# Side-chain swaps in a minibinder for a DUF7793 protein

The target was a DUF7793 domain-containing protein from Oceanospirillaceae.

Target sequence: MSIRDTDQLPKPITRLGDDGIVYHDLTDLSHLSVDLMRFLYGQRLRLTGKARRPVVMLAQHILTVDFEVQLFASHPQILESTEAVAIVGTSFMLRHLTSMFLSYHAPGYPVALFDEVGEAKEWVLGGVKSSIKPQA

Starting minibinder: SEEELIERLKKVLRIFKEVIDGILDNPSKEEADRILKYLLSYLEKVKEYTKNIDHEEFDELYDEVKRKAEEMLKEVRQ

Structure prediction before any mutation:
């Protein structure tokens, strides 16, 4: 209701942090439409190209997500540009939405939910230990 | 396969039941209304994807979840 696709979005809602993390700030939104998801992906491509990046989504108030967003997020082209996605928020629905996505689409990259952004940042940079060799 | 699709959708339907069972305890009535309408819309898509699959246990679970969502939506709107 309060936010249409791109007309009223705060700018920028996608940024590349000094830490190398792509941040999508959805804090003011309660719904994630497929058109918004395409917009966010376009913003990411302009910032980083197709380089694989860790992603943090700030989703504190998200209650609903278009079915087509889950199809979009599981597409192989997203895997090509995505190292991992940490979702941050405490809304009632967010846990359920994350579980639905993992249960039905099973994306090819790690996804985890966190209450706070600090934990999310730690996880995408170090907790996904695929880039760290213990004894190499 | 049809078996994998049905098993994945059964997990989604069980998640929907959990949402409906907890909905009055957590979100506002406005949020609950939006969530229940979202679940009902999602169920329409689930039916579209499974309309050619004859699976009695799945159909019973689907009908149960749809009925629970519709009843809860009426309760929220009182």
């Amino acid at each position: 209701m309060s936010i249409r696709d791109t007309d009223q979005l705060p700018k920028p809602i996608t940024r590349l942090g000094d830490d190398g993390i792509v941040y999508h700030d959805l804090t003011d939104l309660s719904h994630l439409s497929v058109d918004l998801m395409r917009f966010l992906y376009g913003q990411r491509l302009r910032l980083t190209g197709k380089a694989r990046r860790p992603v943090v989504m700030l989703a504190q108030h998200i209650l609903t997500v278009d079915f087509e967003v889950q199809l979009f997020a599981s597409h192989p082209q997203i895997l090509e540009s995505t190292e991992a996605v940490a979702i941050v928020g405490t809304s009632f629905m967010l846990r359920h939405l994350t579980s639905m996505f993992l249960s039905y689409h099973a994306p090819g990259y790690p996804v985890a939910l966190f209450d706070e952004v600090g934990e999310a940042k730690e996880w995408v940079l170090g907790g996904v230990k695929s880039s760290i060799k213990p004894q190499a | 396969s049809e078996e994998e699709l049905i098993e994945r959708l059964k997990k989604v339907l069980r998640i929907f039941k959990e949402v409906i069972d907890g909905i009055l305890d957590n979100p506002s009535k406005e949020e609950a209304d939006r969530i229940l309408k979202y679940l009902l819309s999602y169920l329409e898509k689930v039916k579209e994807y499974t309309k050619n699959i004859d699976h009695e246990e799945f159909d019973e679970l689907y009908d149960e979840v749809k009925r629970k969502a519709e009843e809860m939506l009426k309760e929220v709107r009182q």

Every structure and every effect on binding described here was computed, not measured in an experiment.

## Step 1: Y38F

The predicted outcome of Y38F was a gain of affinity. On the binder's second helix, Y38 had rested against target T64, V65, M93 and L97 and hydrogen-bonded to the V65 backbone. Phenylalanine gave up that bond but kept all four neighbours, suggesting that this largely nonpolar patch had little use for a hydroxyl. The variant became the baseline, the design to beat.

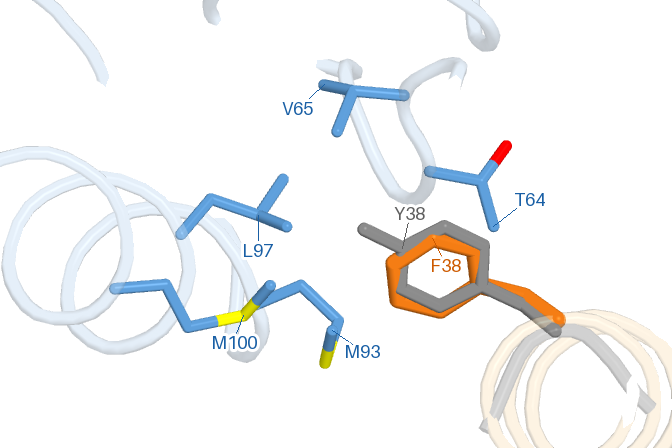
Y38F beside target T64, V65, M93, L97 and M100, with the old side chain gray, the new one orange and target residues blue. Each close-up shows one of several predicted models, with close polar atoms joined by dashes; the text goes by what most predictions agree on, which may be fewer bonds.

## Step 2: Y42W

Predicted affinity for the Y42W variant stayed about the same. The second-helix tyrosine had touched target F67 and M100 and hydrogen-bonded to Q70. Tryptophan reached V65 and D66 as well and bonded to the V65 backbone instead, while binder V12 picked up target Y104. The wider footprint brought no clear benefit, so the baseline stood.

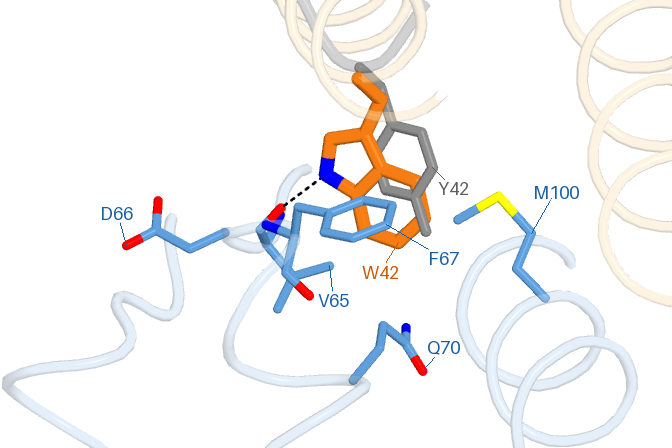
Y42W with target V65, D66, F67, Q70 and M100.

## Step 3: I23A and Y49W

Together, I23A and Y49W in the binder greatly weakened predicted binding. I23, on the first helix, had grazed target F92, and Y49, on the second, had leaned on target F67. The variant could not be placed reliably on the target, leaving no new contacts to explain the loss. Both swaps were dropped.

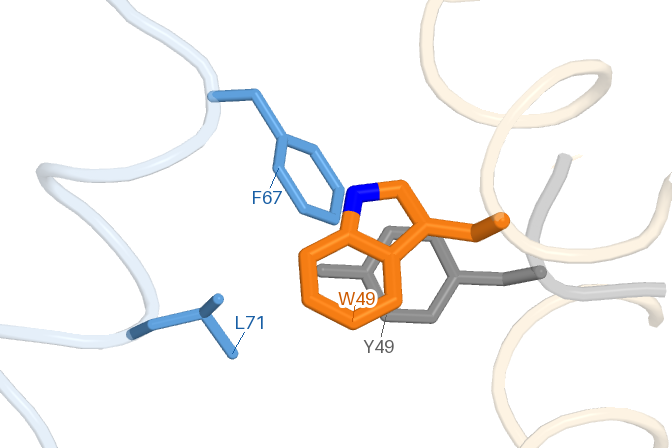
Y49W near target F67 and L71.

## Step 4: Y42W and Y49I

Applied to the baseline, Y42W with Y49I strongly favored binding in the model. W42 lost tyrosine's bond to target Q70 but lay against F67, M100 and Y104. The smaller I49 only brushed target F67 and Y104, and binder F38 gained target M100.

Since Y42W alone had been neutral, Y49I made the difference in this background, perhaps by giving the bulky tryptophan room. Whether it would have helped alone was untested. Both swaps were carried forward.

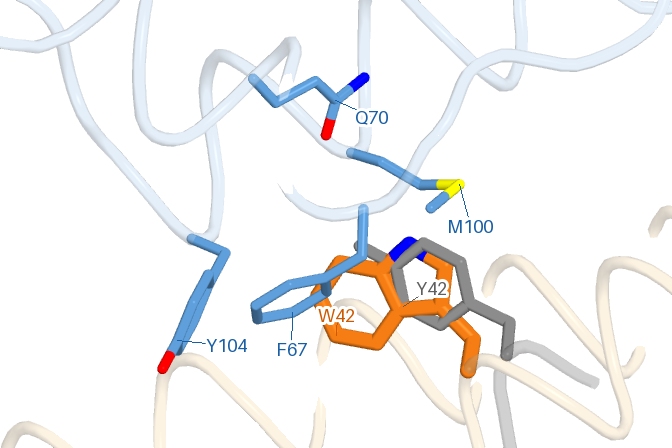
Y42W among target F67, Q70, M100 and Y104.

## Step 5: V19L, F38L and W42Y

The combination of V19L, F38L and W42Y was highly unfavorable for predicted binding. First-helix V19 had touched target F92, M93 and H96, while binder F38 and W42 had covered a patch including target V65, F67, L97 and M100. With all three altered, no dependable complex emerged, and no single swap could be blamed. None was kept.

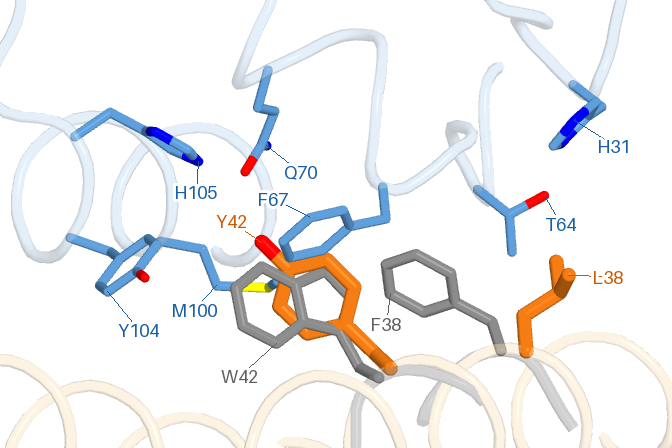
W42Y and F38L, overlaid on the earlier design's pose, near target T64, F67, Q70, M100 and Y104.

## Step 6: P27V

P27V was a predicted improvement on the baseline. In the loop between the binder's first two helices, proline had sat against target F92, which valine hardly reached. Binder W42 gained a hydrogen bond to the target V65 backbone but lost Y104, and binder F38 lost target M93 and M100. Removing the rigid proline may have let the helices settle differently, though the contacts gave no clear explanation. V27 joined the baseline.

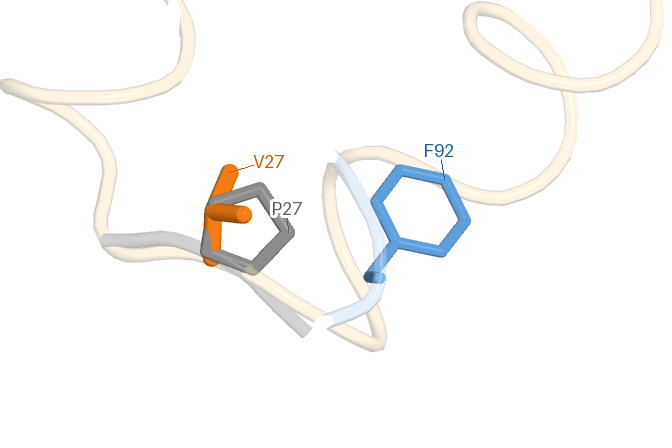
P27V next to target F92.

## Step 7: D54K

For D54K, the prediction was essentially no change in affinity. Neither side chain at this binder loop position made lasting contact with the target, which probably explains why reversing the charge mattered so little. D54 stayed.

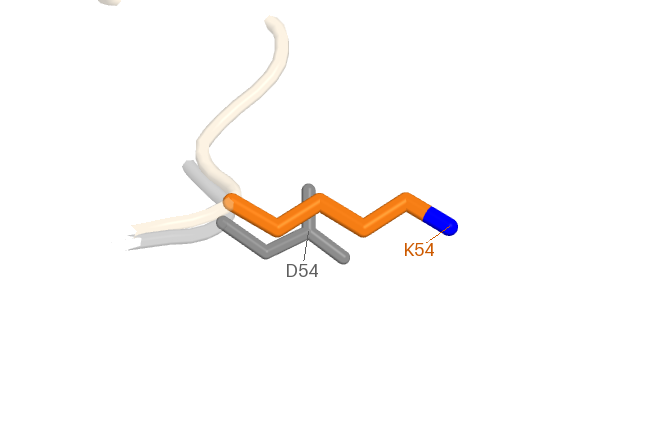
D54K, with no target residue near enough to draw.

## Step 8: N26F

Predicted affinity went down with N26F. At the end of the binder's first helix, both residues met target F92. Binder V27 gained F92 too, but F38 traded target V65 for M93, and W42 lost its bond to the V65 backbone. The large nonpolar ring may have nudged the second helix out of place. The swap was discarded.

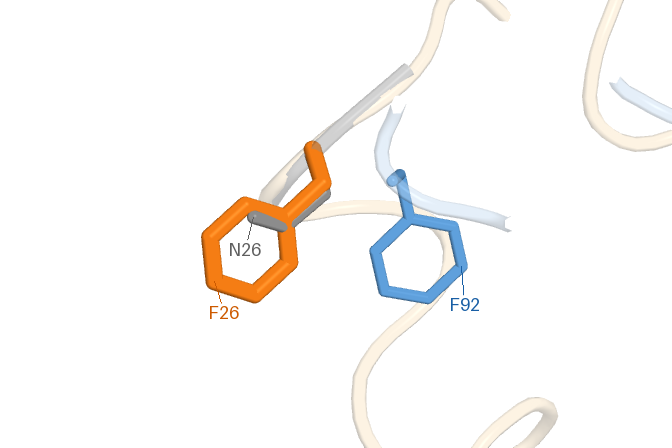
N26F beside target F92.

## Step 9: I35L and F38N

Putting I35L and F38N into the binder's second helix sharply weakened modelled binding. Position 35 kept target M93 but lost L63, which binder R34 picked up. N38 held on to target T64 and hydrogen-bonded to the V65 backbone, but no longer packed against V65 or L97. Lost nonpolar contact was a plausible cause, although the swaps were not separated. Neither was retained.

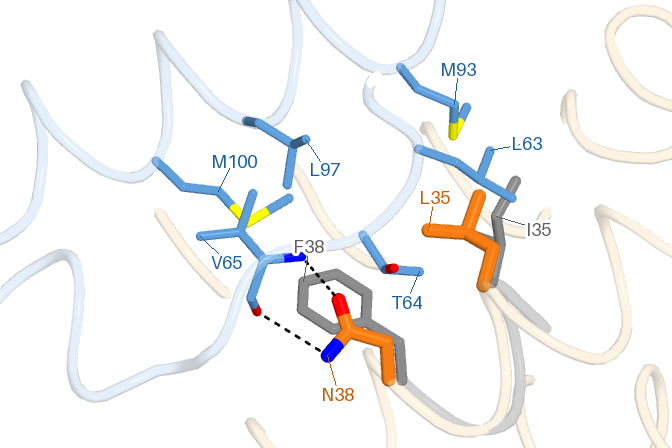
F38N and I35L with target L63, T64, V65, M93, L97 and M100.

## Step 10: K11E and K45R

Added to the baseline, K11E and K45R were roughly neutral for computed binding. On the first helix, E11 touched target S103 as lysine had. On the second, R45 preserved both the contact with target F67 and the salt bridge to E68, as suits another long, positive side chain. Both lysines stayed.

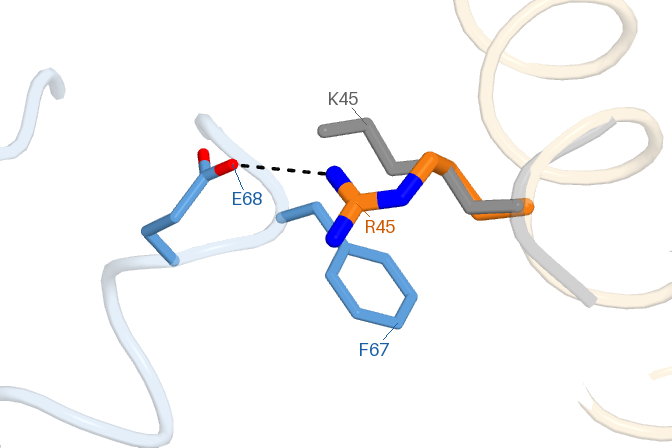
K45R with target F67 and E68.

## Step 11: I23F

I23F was predicted to be very unfavorable for binding. Where isoleucine had skimmed target F92, phenylalanine pressed on F92 and H96. Binder V27 gained F92, but V19 and N26 both lost it, and W42 lost its bond to target V65. The ring seemed to win its contacts by displacing others, and I23 remained.

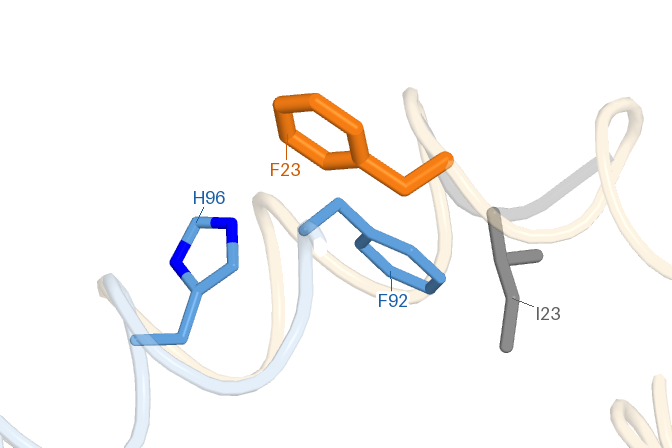
I23F against target F92 and H96.

## Step 12: V19M

V19M came out about level with the baseline in predicted binding. Methionine kept valine's contacts with target M93 and H96 and exchanged F92 for L97. That looked like an even trade between nonpolar partners, and V19 was retained.

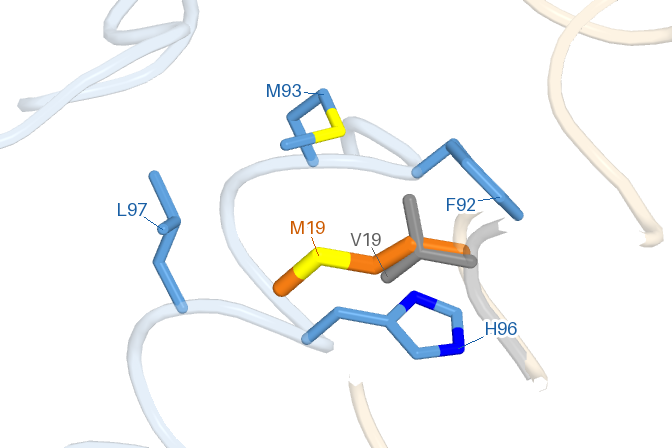
V19M among target F92, M93, H96 and L97.

## Step 13: R8V

The computed result of R8V was a loss of affinity. Early in the binder's first helix, valine still touched target Y104 as arginine had, but neighbouring L9 lost its contact with that ring. A short, branched side chain may have suited this helical site less well than a long, polar one. The baseline was unchanged.

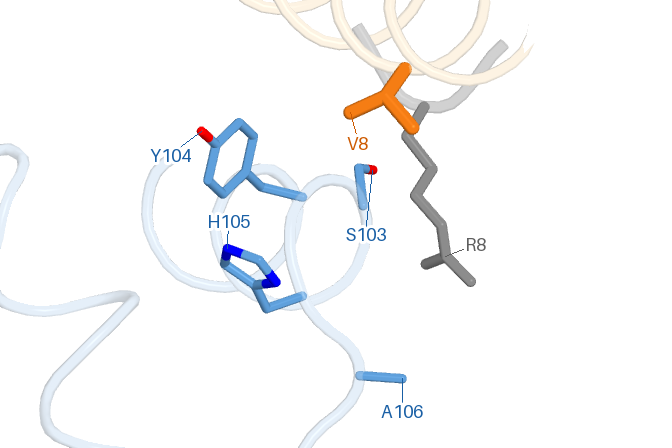
R8V near target S103, Y104, H105 and A106.

## Step 14: F38K

Predicted affinity for the F38K variant fell steeply. Lysine kept target T64 and formed a salt bridge with D66, but abandoned V65 and L97, while binder V19 lost target F92. The new charge pair apparently could not repay the lost hydrophobic packing, echoing step 9. The swap was rejected.

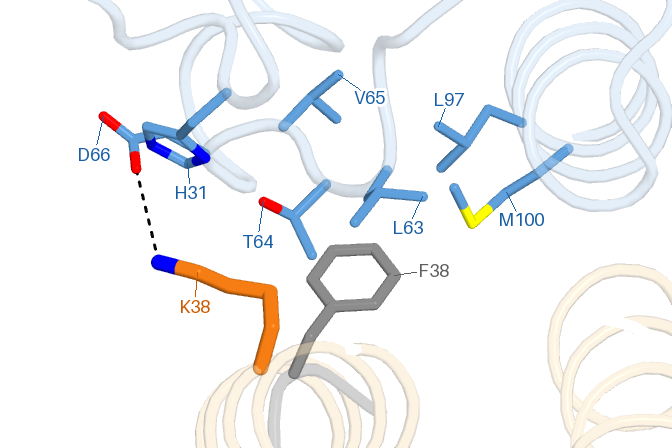
F38K with target residues including T64, V65, D66 and L97.

## Step 15: F16D

F16D in the binder's first helix severely weakened predicted binding. Phenylalanine had lain against target M100, whereas aspartate found no stable partner on the target. Binder V27, F38 and W42 gained target F92, M93 and Y104 respectively, and W42 lost its backbone bond to V65. The likely cost was placing a charge in nonpolar surroundings. The baseline stood.

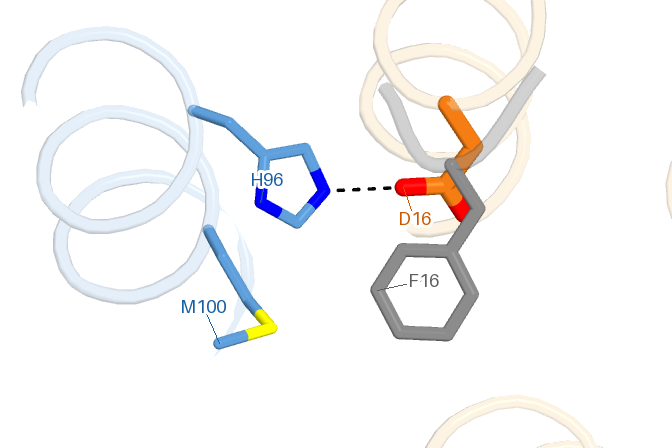
F16D near target H96 and M100.

## Step 16: G22Y

Applied to the baseline, G22Y strongly disfavored modelled binding. The first-helix glycine had scarcely reached target F92. Tyrosine made fuller contact, but binder I35 lost target L63. As in steps 8 and 11, a large ring near F92 may have disturbed the fit, though this small contact change hardly explained so large a drop. G22 stayed.

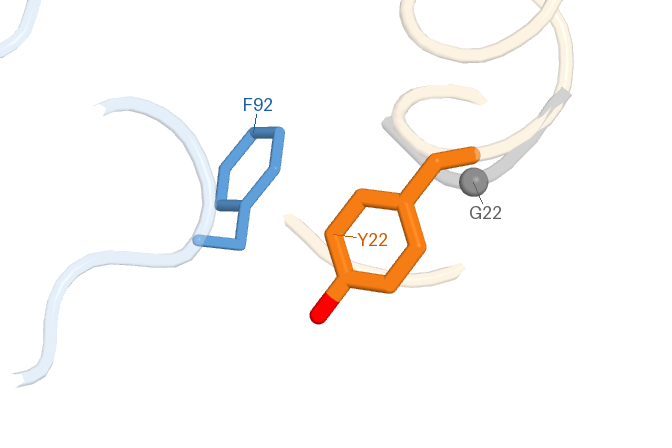
G22Y beside target F92.

## Step 17: R8Q, F16M and F38M

R8Q, F16M and F38M together were favorable for predicted binding. Q8 kept target Y104 and added S103, M16 only grazed target M100, and M38 preserved phenylalanine's contacts with target T64, V65 and L97. Binder I49 gained target Y104, while V19 lost F92.

No one swap could take the credit, but positions 16 and 38 evidently tolerated a flexible nonpolar chain in place of a ring. All three entered the baseline.

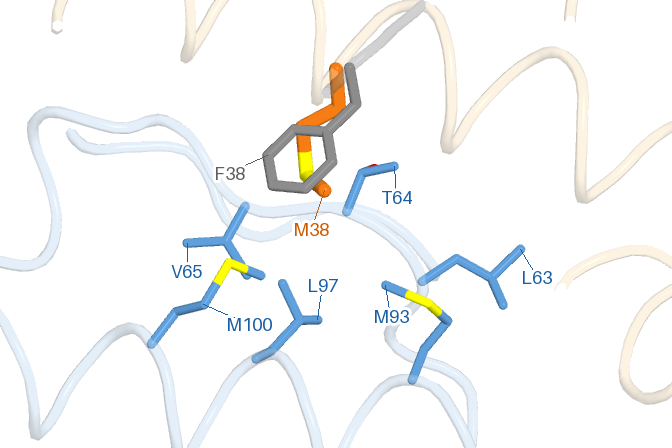
F38M among target L63, T64, V65, M93, L97 and M100.

## Step 18: N26H and R34E

N26H with R34E brought no real predicted change from the baseline. Histidine maintained the contact with target F92. On the second helix, E34 lost arginine's hydrogen bond to target S30 and just brushed T64. That bond seemed dispensable, unless the two swaps offset each other. Neither was adopted.

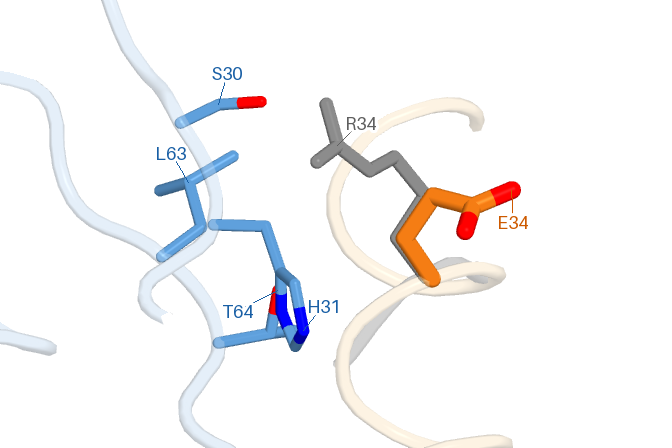
R34E near target S30, H31, L63 and T64.

## The final design

The best design came from step 17 and far exceeded the start in predicted binding, with a confidently modelled interface. Relative to the start, it carried R8Q, F16M, P27V, Y38M, Y42W and Y49I.

Final sequence: SEEELIEQLKKVLRIMKEVIDGILDNVSKEEADRILKMLLSWLEKVKEITKNIDHEEFDELYDEVKRKAEEMLKEVRQ

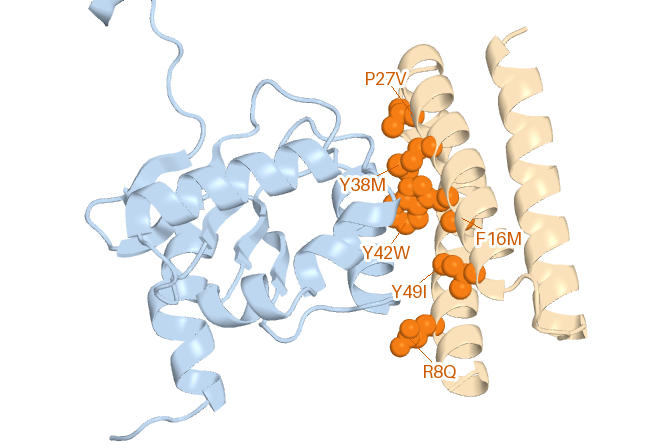
The whole final complex, with the target pale blue, the binder pale orange and side chains that differ from the start as orange spheres.

## What this target wants from a binder

The predictions favor a mostly nonpolar face built from two helices. On the binder's second helix, they favor phenylalanine or methionine at 38, against target T64, V65 and L97. They also favor tryptophan at 42, over target F67 and M100, when paired with isoleucine at 49. Lysine or arginine at binder position 45 maintains the modelled salt bridge to target E68.

On the first helix, nonpolar L5, L9, V12, I15 and V19 line the target surface from M93 to Y104. The better-ranked designs have a long polar residue at binder position 8, a nonpolar one at 16, and valine at 27 in the following loop.

The predictions argue against aspartate at binder position 16, lysine and probably other polar residues at 38, and large rings at 22, 23 or 26 beside target F92. On this surface, an added hydrogen bond or salt bridge is not expected to make up for lost hydrophobic packing.